# Nanobody design against an Acidimicrobiaceae ABM domain-containing protein

Target, an ABM domain-containing protein from an Acidimicrobiaceae bacterium: MTKKIRFWAEYDVKPGCIDQLREVVQQQSRWAEDGEPGSLAMNWYLSPDGSRLYTFATEEDMDATWFHSKRWSENPFAEPFGELVETRRMCMYGPIDDKYKELMSKAGIEIEYFEWLTGFDRQTN

Starting nanobody, numbered sequentially along the chain: DVQLQASGGGSVQAGGSLRLSCVASQNLSEILVVGWYRQVPGSQRERVALIWAGFRLYAGSVEGRFTISRDNAKNSIYLQMNNLKPEDSAVYYCRAIDDDEYWGQGTQVTVSS

Structure prediction before any mutation:
Amino acid sequence: MTKKIRFWAEYDVKPGCIDQLREVVQQQSRWAEDGEPGSLAMNWYLSPDGSRLYTFATEEDMDATWFHSKRWSENPFAEPFGELVETRRMCMYGPIDDKYKELMSKAGIEIEYFEWLTGFDRQTN
Amino acid sequence: DVQLQASGGGSVQAGGSLRLSCVASQNLSEILVVGWYRQVPGSQRERVALIWAGFRLYAGSVEGRFTISRDNAKNSIYLQMNNLKPEDSAVYYCRAIDDDEYWGQGTQVTVSS
């Protein structure tokens, strides 16, 4: 059974914003990489026509998830990013604690939650 | 417990500006969601603006005129209110959401036509 938490989000990219988007997304990815050792992966994927943006990220556990979520309040690139996209869907996968879910619900933030069924993560040195 | 102290309300003429401040008793970097709400007598509190993990959400009636910000180093939340209209008159409350929710005591904003 894994402790990892995964996050998926789907965004629509506003017209004419692709160059700014690439820069901002690179900046916030670096910002997370530099300051969030429990964030094991953060990857961003763009549709061929540039109109849709997806992110898939992995936190090592729920503590790392809380740390990332709270630290993101200090991310200087989050507001510029938000001006370039419209959020369509957010999903979280794994053993998300009830406190986190209750906080999101209380704040009116819609997230689809999925429990781990089975799988593996191949270990590397 | 988080204690919130709101200030900066007052009376202004339509078209004017005000800046609301809210000081928290503990480190805001530990608080995931912060925001400003407002209430006129006889109505429910309505969300004006909030910050969630760096994202800013605004009520449609204030978008482009109001700007919410947070300064974690000063444990403060701000609401810059420009081009104020009489319909913006209300008691404004800051809010923080973590394990529990916390409200400031409110500050009155009155906009005369």
């Amino acid at each position: 059974m894994t402790k990892k938490i995964r996050f998926w989000a789907e965004y629509d990219v506003k017209p004419g914003c692709i160059d700014q988007l690439r820069e901002v997304v690179q900046q916030q990815s670096r910002w997370a990489e530099d300051g969030e050792p429990g964030s094991l992966a953060m990857n961003w994927y763009l549709s061929p026509d540039g109109s849709r943006l997806y992110t898939f990220a992995t936190e090592e556990d729920m503590d790392a998830t809380w740390f990332h979520s709270k630290r993101w309040s200090e991310n200087p690139f989050a507001e510029p990013f938000g001006e370039l996209v419209e959020t369509r869907r957010m999903c979280m996968y794994g053993p998300i604690d009830d406190k986190y879910k209750e906080l999101m619900s209380k704040a009116g933030i819609e997230i689809e939650y999925f429990e781990w069924l089975t799988g593996f993560d191949r270990q590397t040195n | 417990d988080v204690q919130l102290q709101a200030s900066g309300g007052g009376s202004v003429q339509a078209g004017g500006s005000l800046r609301l401040s809210c000081v928290a008793s503990q480190n805001l970097s530990e608080i995931l969601v912060v925001g400003w709400y407002r209430q006129v007598p006889g109505s429910q509190r309505e969300r004006v603006a909030l910050i969630w993990a760096g994202f800013r959400l605004y009520a449609g009636s204030v978008e482009g005129r109001f700007t919410i910000s947070r300064d974690n180093a000063k444990n403060s939340i701000y609401l810059q209110m420009n081009n104020l209209k009489p319909e913006d008159s209300a008691v404004y409350y800051c809010r923080a959401i973590d394990d529990d929710e916390y409200w400031g005591q409110g500050t009155q904003v009155t906009v005369s036509s």

All structures and outcomes here were predicted by computation, and none was measured in a laboratory.

## Round 1: G54->T

With G54->T in CDR2, the design ranked level with the starting parent, which was kept. Glycine had only grazed target W72 and A78, whereas threonine rested against both and reached F81. The added contact brought no evident benefit.

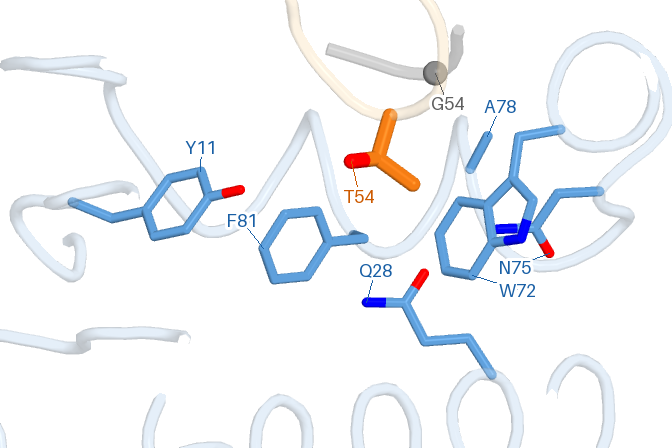
G54->T near target W72, A78 and F81, with the old binder overlaid on the new pose (old side chain gray, new orange, target residues blue). These views use one predicted model apiece and draw its polar contacts as dashes; the discussion ignores those that don't recur across predictions.

## Round 2: L50->Y + R56->N

The CDR2 pair L50->Y + R56->N ranked lower and was dropped. L50 had sat at the edge of target A107, and R56 had formed a salt bridge with target E79. The variant could not be placed reliably, so neither the added bulk nor the lost charge could be singled out.

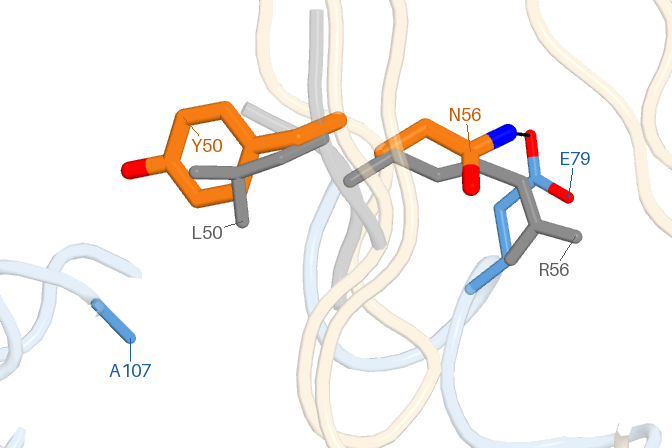
L50->Y + R56->N with target E79 and A107.

## Round 3: E30->G

E30->G in CDR1 ranked higher and became the parent. Glutamate had made only marginal contact with target K70, while glycine formed a backbone hydrogen bond to target S73. Removing the side chain may have let the loop settle against this helix. Elsewhere, binder Y37 and R47 gained contact with target A107 and G108, respectively, although binder D99 lost its salt bridge to target K99.

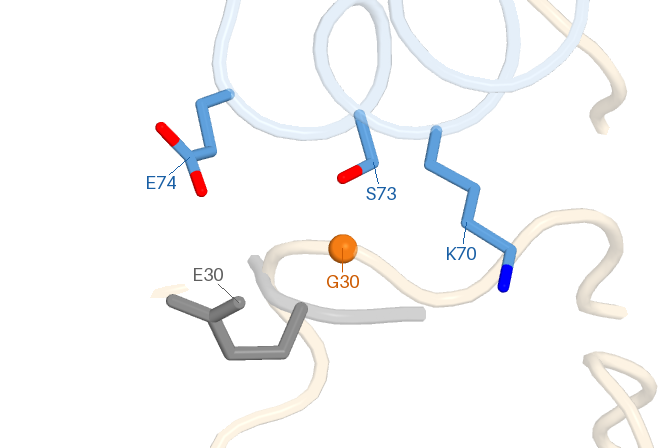
E30->G near target K70, S73 and E74, with the old binder overlaid on the new pose.

## Round 4: G54->S + F55->K

Combining G54->S + F55->K in CDR2 gave a lower rank, and the parent stayed. Serine touched target A78. F55 had covered target strand residues F7, A9, Y11, T87 and M90, of which lysine retained only T87. Losing a ring from this largely nonpolar surface was a plausible cause, though the replacements were not separated.

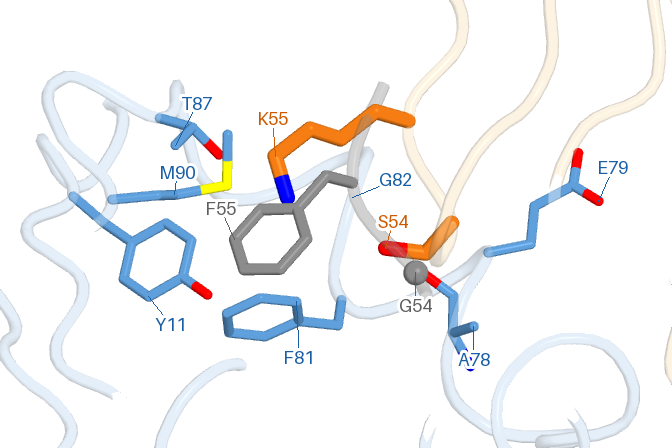
G54->S + F55->K with target Y11, A78, T87 and M90.

## Round 5: L32->T + R56->E

L32->T + R56->E ranked below the parent and was discarded. In CDR1, L32 had lain against target S69, L103 and M104, but the shorter threonine merely brushed S69 and K70. In CDR2, glutamate gave up the salt bridge to target E79 and found no stable partner. Either loss could have mattered.

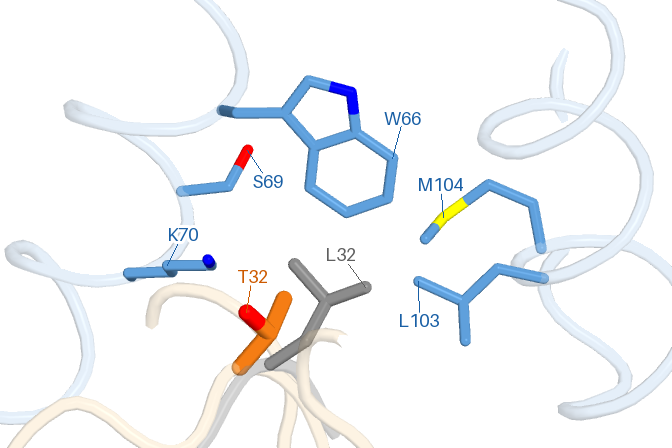
L32->T with target S69, K70, L103 and M104.

## Round 6: W52->Y + D99->E

The design carrying W52->Y + D99->E ranked higher and was adopted. In CDR2, tyrosine lost tryptophan's contact with target F7, kept M90, Y100, M104, I109 and I111, and added a hydrogen bond to Y100. In CDR3, position 99 exchanged a salt bridge with target K70 for slight contact with target K99. The new hydrogen bond may have helped, but neither replacement was tested alone.

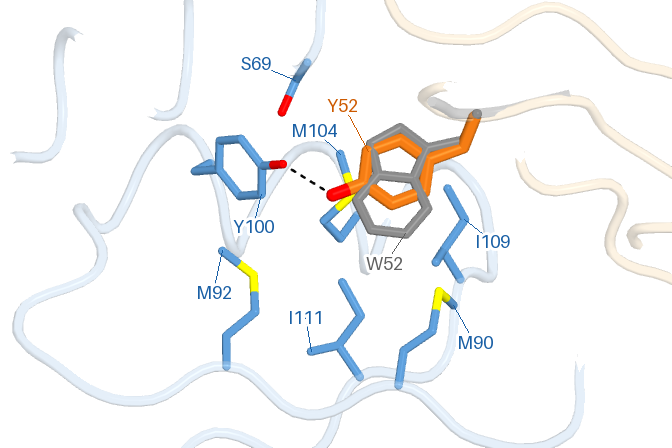
W52->Y among target M90, Y100, M104, I109 and I111.

## Round 7: G54->N

G54->N raised the rank and was carried forward. Unlike glycine, asparagine nestled against target W72, A78 and F81, and it hydrogen-bonded to target Q28. Threonine had reached the same patch on an earlier parent without benefit, suggesting that the amide's bond to Q28 made the difference.

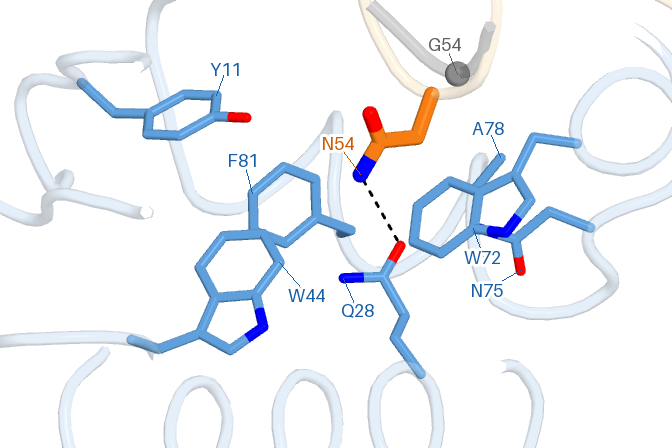
G54->N with target Q28, W72, A78 and F81.

## Round 8: A53->Y

A much lower rank followed A53->Y in CDR2, and it was rejected. Alanine had touched target W72. Tyrosine added contact with target H68 and S69, including a hydrogen bond to H68, but binder Y37 and L50 lost their hold on target A107. The large ring may have pushed the binder out of position.

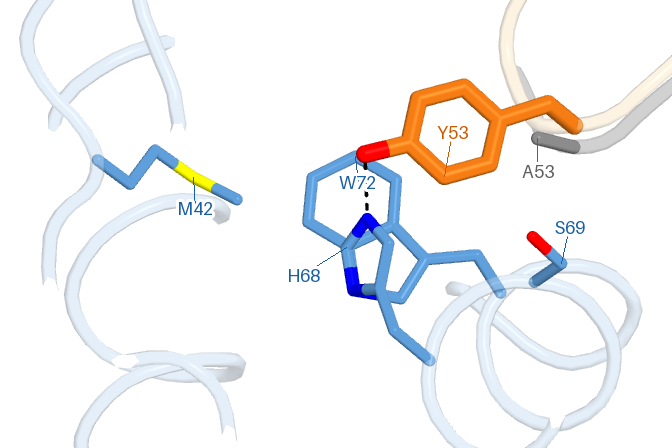
A53->Y beside target H68, S69 and W72.

## Round 9: V33->M

V33->M in CDR1 ranked lower and was not kept. Methionine extended valine's contacts with target A107 and I109 to L103 and M104. However, binder L50 lost contact with target A107, and binder I97 with target L103. The long, flexible side chain may have crowded these neighbors.

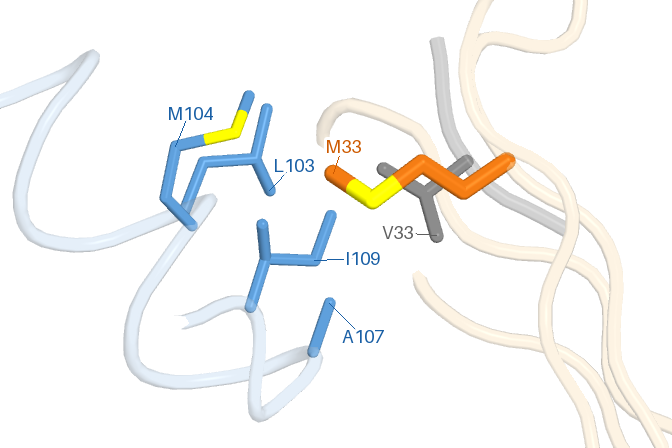
V33->M facing target L103, M104, A107 and I109.

## Round 10: V33->I

With V33->I, the design ranked higher and replaced the parent. Isoleucine reached the same target residues as methionine, but binder L50 and I97 kept their contacts. Both variants lost the contact between binder E99 and target K99. A modest enlargement that preserved valine's branched shape apparently suited this hydrophobic patch.

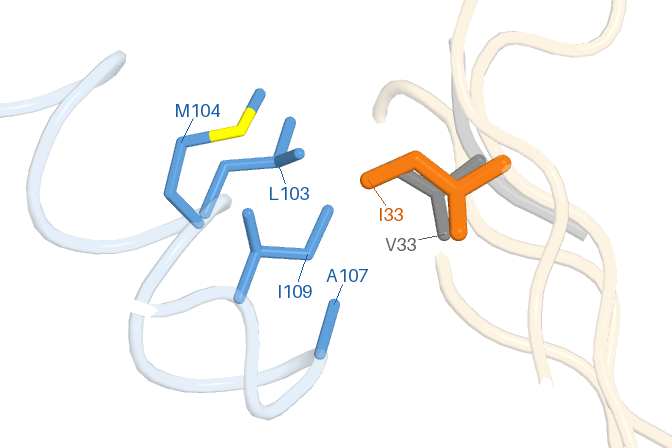
V33->I facing target L103, M104, A107 and I109.

## Round 11: Y52->R + F55->Y

Y52->R + F55->Y, both in CDR2, ranked far below the parent, which was retained. Arginine kept the hydrogen bond to target Y100 but lost the one to S69, and it put a charge beside target M104 and I109. Tyrosine at 55 touched target T87 and I109, leaving F7, A9, Y11 and M90. Added polarity on nonpolar surfaces could explain the fall, through either replacement or both.

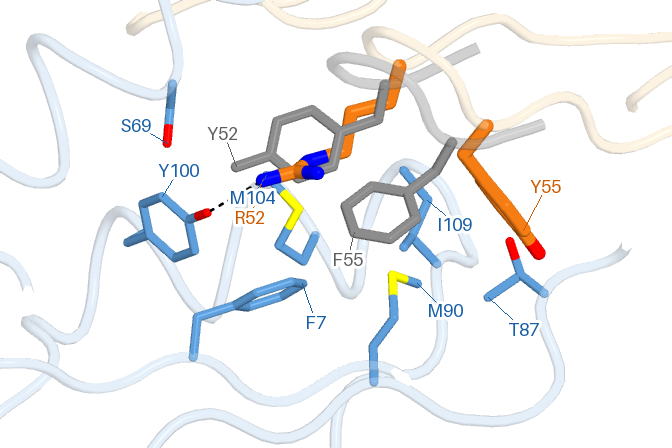
Y52->R + F55->Y with target S69, T87, M90, Y100, M104 and I109.

## Round 12: N54->S + D98->Q

The rank fell sharply with N54->S + D98->Q, and the pair was set aside. Serine hydrogen-bonded to target W72 instead of Q28, while still touching A78 and F81. In CDR3, neutral glutamine lost the salt bridge between D98 and target K70. Both polar links may have mattered, but their shares were unresolved.

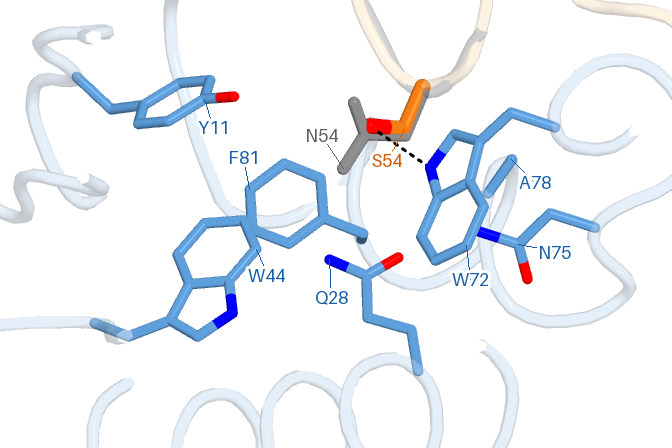
N54->S with target Q28, W72, A78 and F81.

## Round 13: I33->D + E101->V

I33->D + E101->V ranked much lower and was abandoned. No dependable arrangement of the complex emerged. I33 had filled the patch formed by target L103, M104, A107 and I109, whereas CDR3 residue E101 had only skimmed target K106. A carboxylate on that hydrophobic patch was the likelier, though unconfirmed, cause.

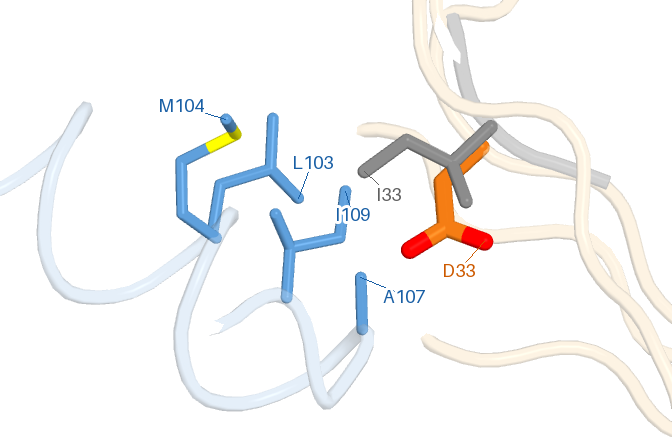
I33->D with target L103, M104, A107 and I109.

## Round 14: I97->R

The CDR3 replacement I97->R lowered the rank greatly, leaving the parent in place. Isoleucine had rested on target L103 and A107. Arginine kept L103, lost A107 and brought its positive charge close to target K106, where repulsion probably compounded the poorer hydrophobic fit.

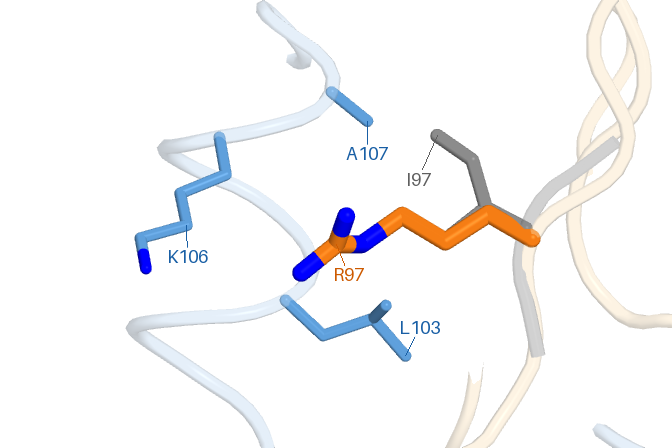
I97->R near target L103, K106 and A107.

## Round 15: E101->Y

E101->Y ranked lower and was not adopted. Tyrosine lay against target L103 and K106, where glutamate had scarcely reached K106. The contacts did not explain the decline, although losing a negative charge near the lysine may have contributed.

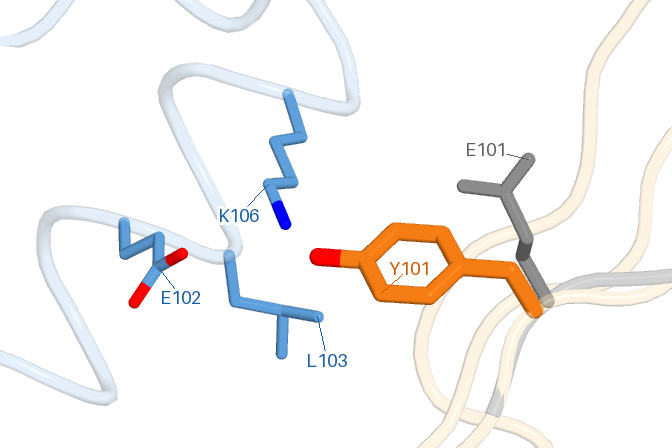
E101->Y beside target E102, L103 and K106.

## Round 16: I31->P

The rank was essentially unchanged by I31->P in CDR1, so isoleucine stayed. Both side chains made only glancing contact with target S73, consistent with a peripheral position. Binder R56 gained a salt bridge to target E83, while binder S29 lost contact with target E74.

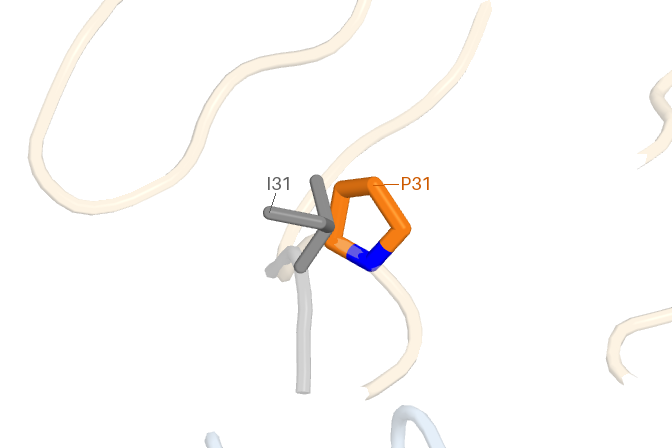
I31->P, with no target residue close enough to be drawn.

## Round 17: F55->E

On its own, F55->E ranked lower and was rejected. Glutamate hydrogen-bonded to target Y11 and T87 and still touched M90, but lost F7 and A9. Binder R56 also lost its salt bridge to target E79. The new hydrogen bonds apparently could not make up for phenylalanine's nonpolar coverage.

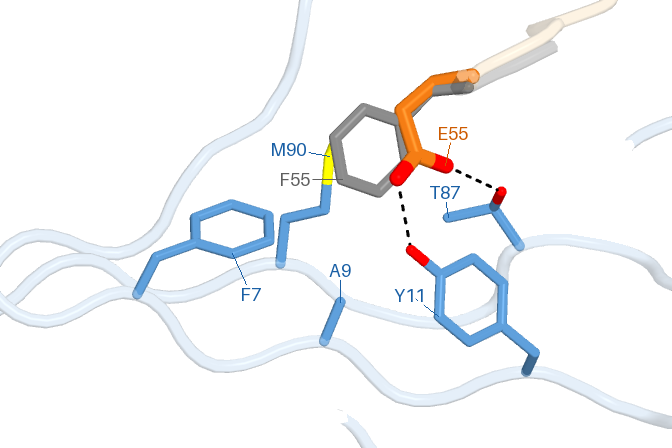
F55->E with target F7, A9, Y11, T87 and M90.

## Final design and target preferences

The best design, from round 10, carried E30->G + V33->I + W52->Y + G54->N + D99->E. It ranked far higher than the start, and its interface was predicted with confidence.

Final sequence: DVQLQASGGGSVQAGGSLRLSCVASQNLSGILIVGWYRQVPGSQRERVALIYANFRLYAGSVEGRFTISRDNAKNSIYLQMNNLKPEDSAVYYCRAIDEDEYWGQGTQVTVSS

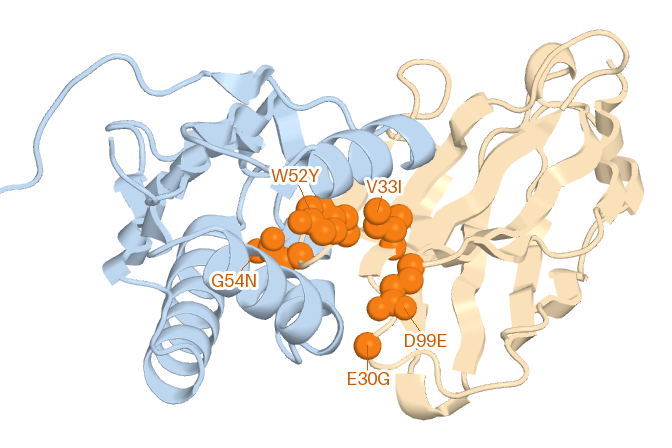
The final complex, with the target pale blue, the binder pale orange and side chains that differ from the start as orange spheres.

The predictions favored well-fitted hydrophobic side chains on two target surfaces. Binder L32, I33, L50 and I97 shared the patch of target L103, M104, A107 and I109, with branched isoleucine preferred at 33. Binder F55 covered the target strands around F7, Y11 and M90.

Around these, the predictions favored glycine at binder position 30 for backbone bonding near target S73, a small residue at 53, and asparagine at 54 to reach target Q28. The preferred designs also had binder Y52 hydrogen-bonded to target S69 and Y100, binder R56 paired with target E79, and binder D98 with target K70, although these binder residues were only varied in combination.

The predictions argued against charge on the nonpolar surfaces, a positive side chain beside target K106, a bulky ring at binder position 53 and methionine at 33. Added contact alone often failed to raise the rank, particularly when neighboring contacts were lost.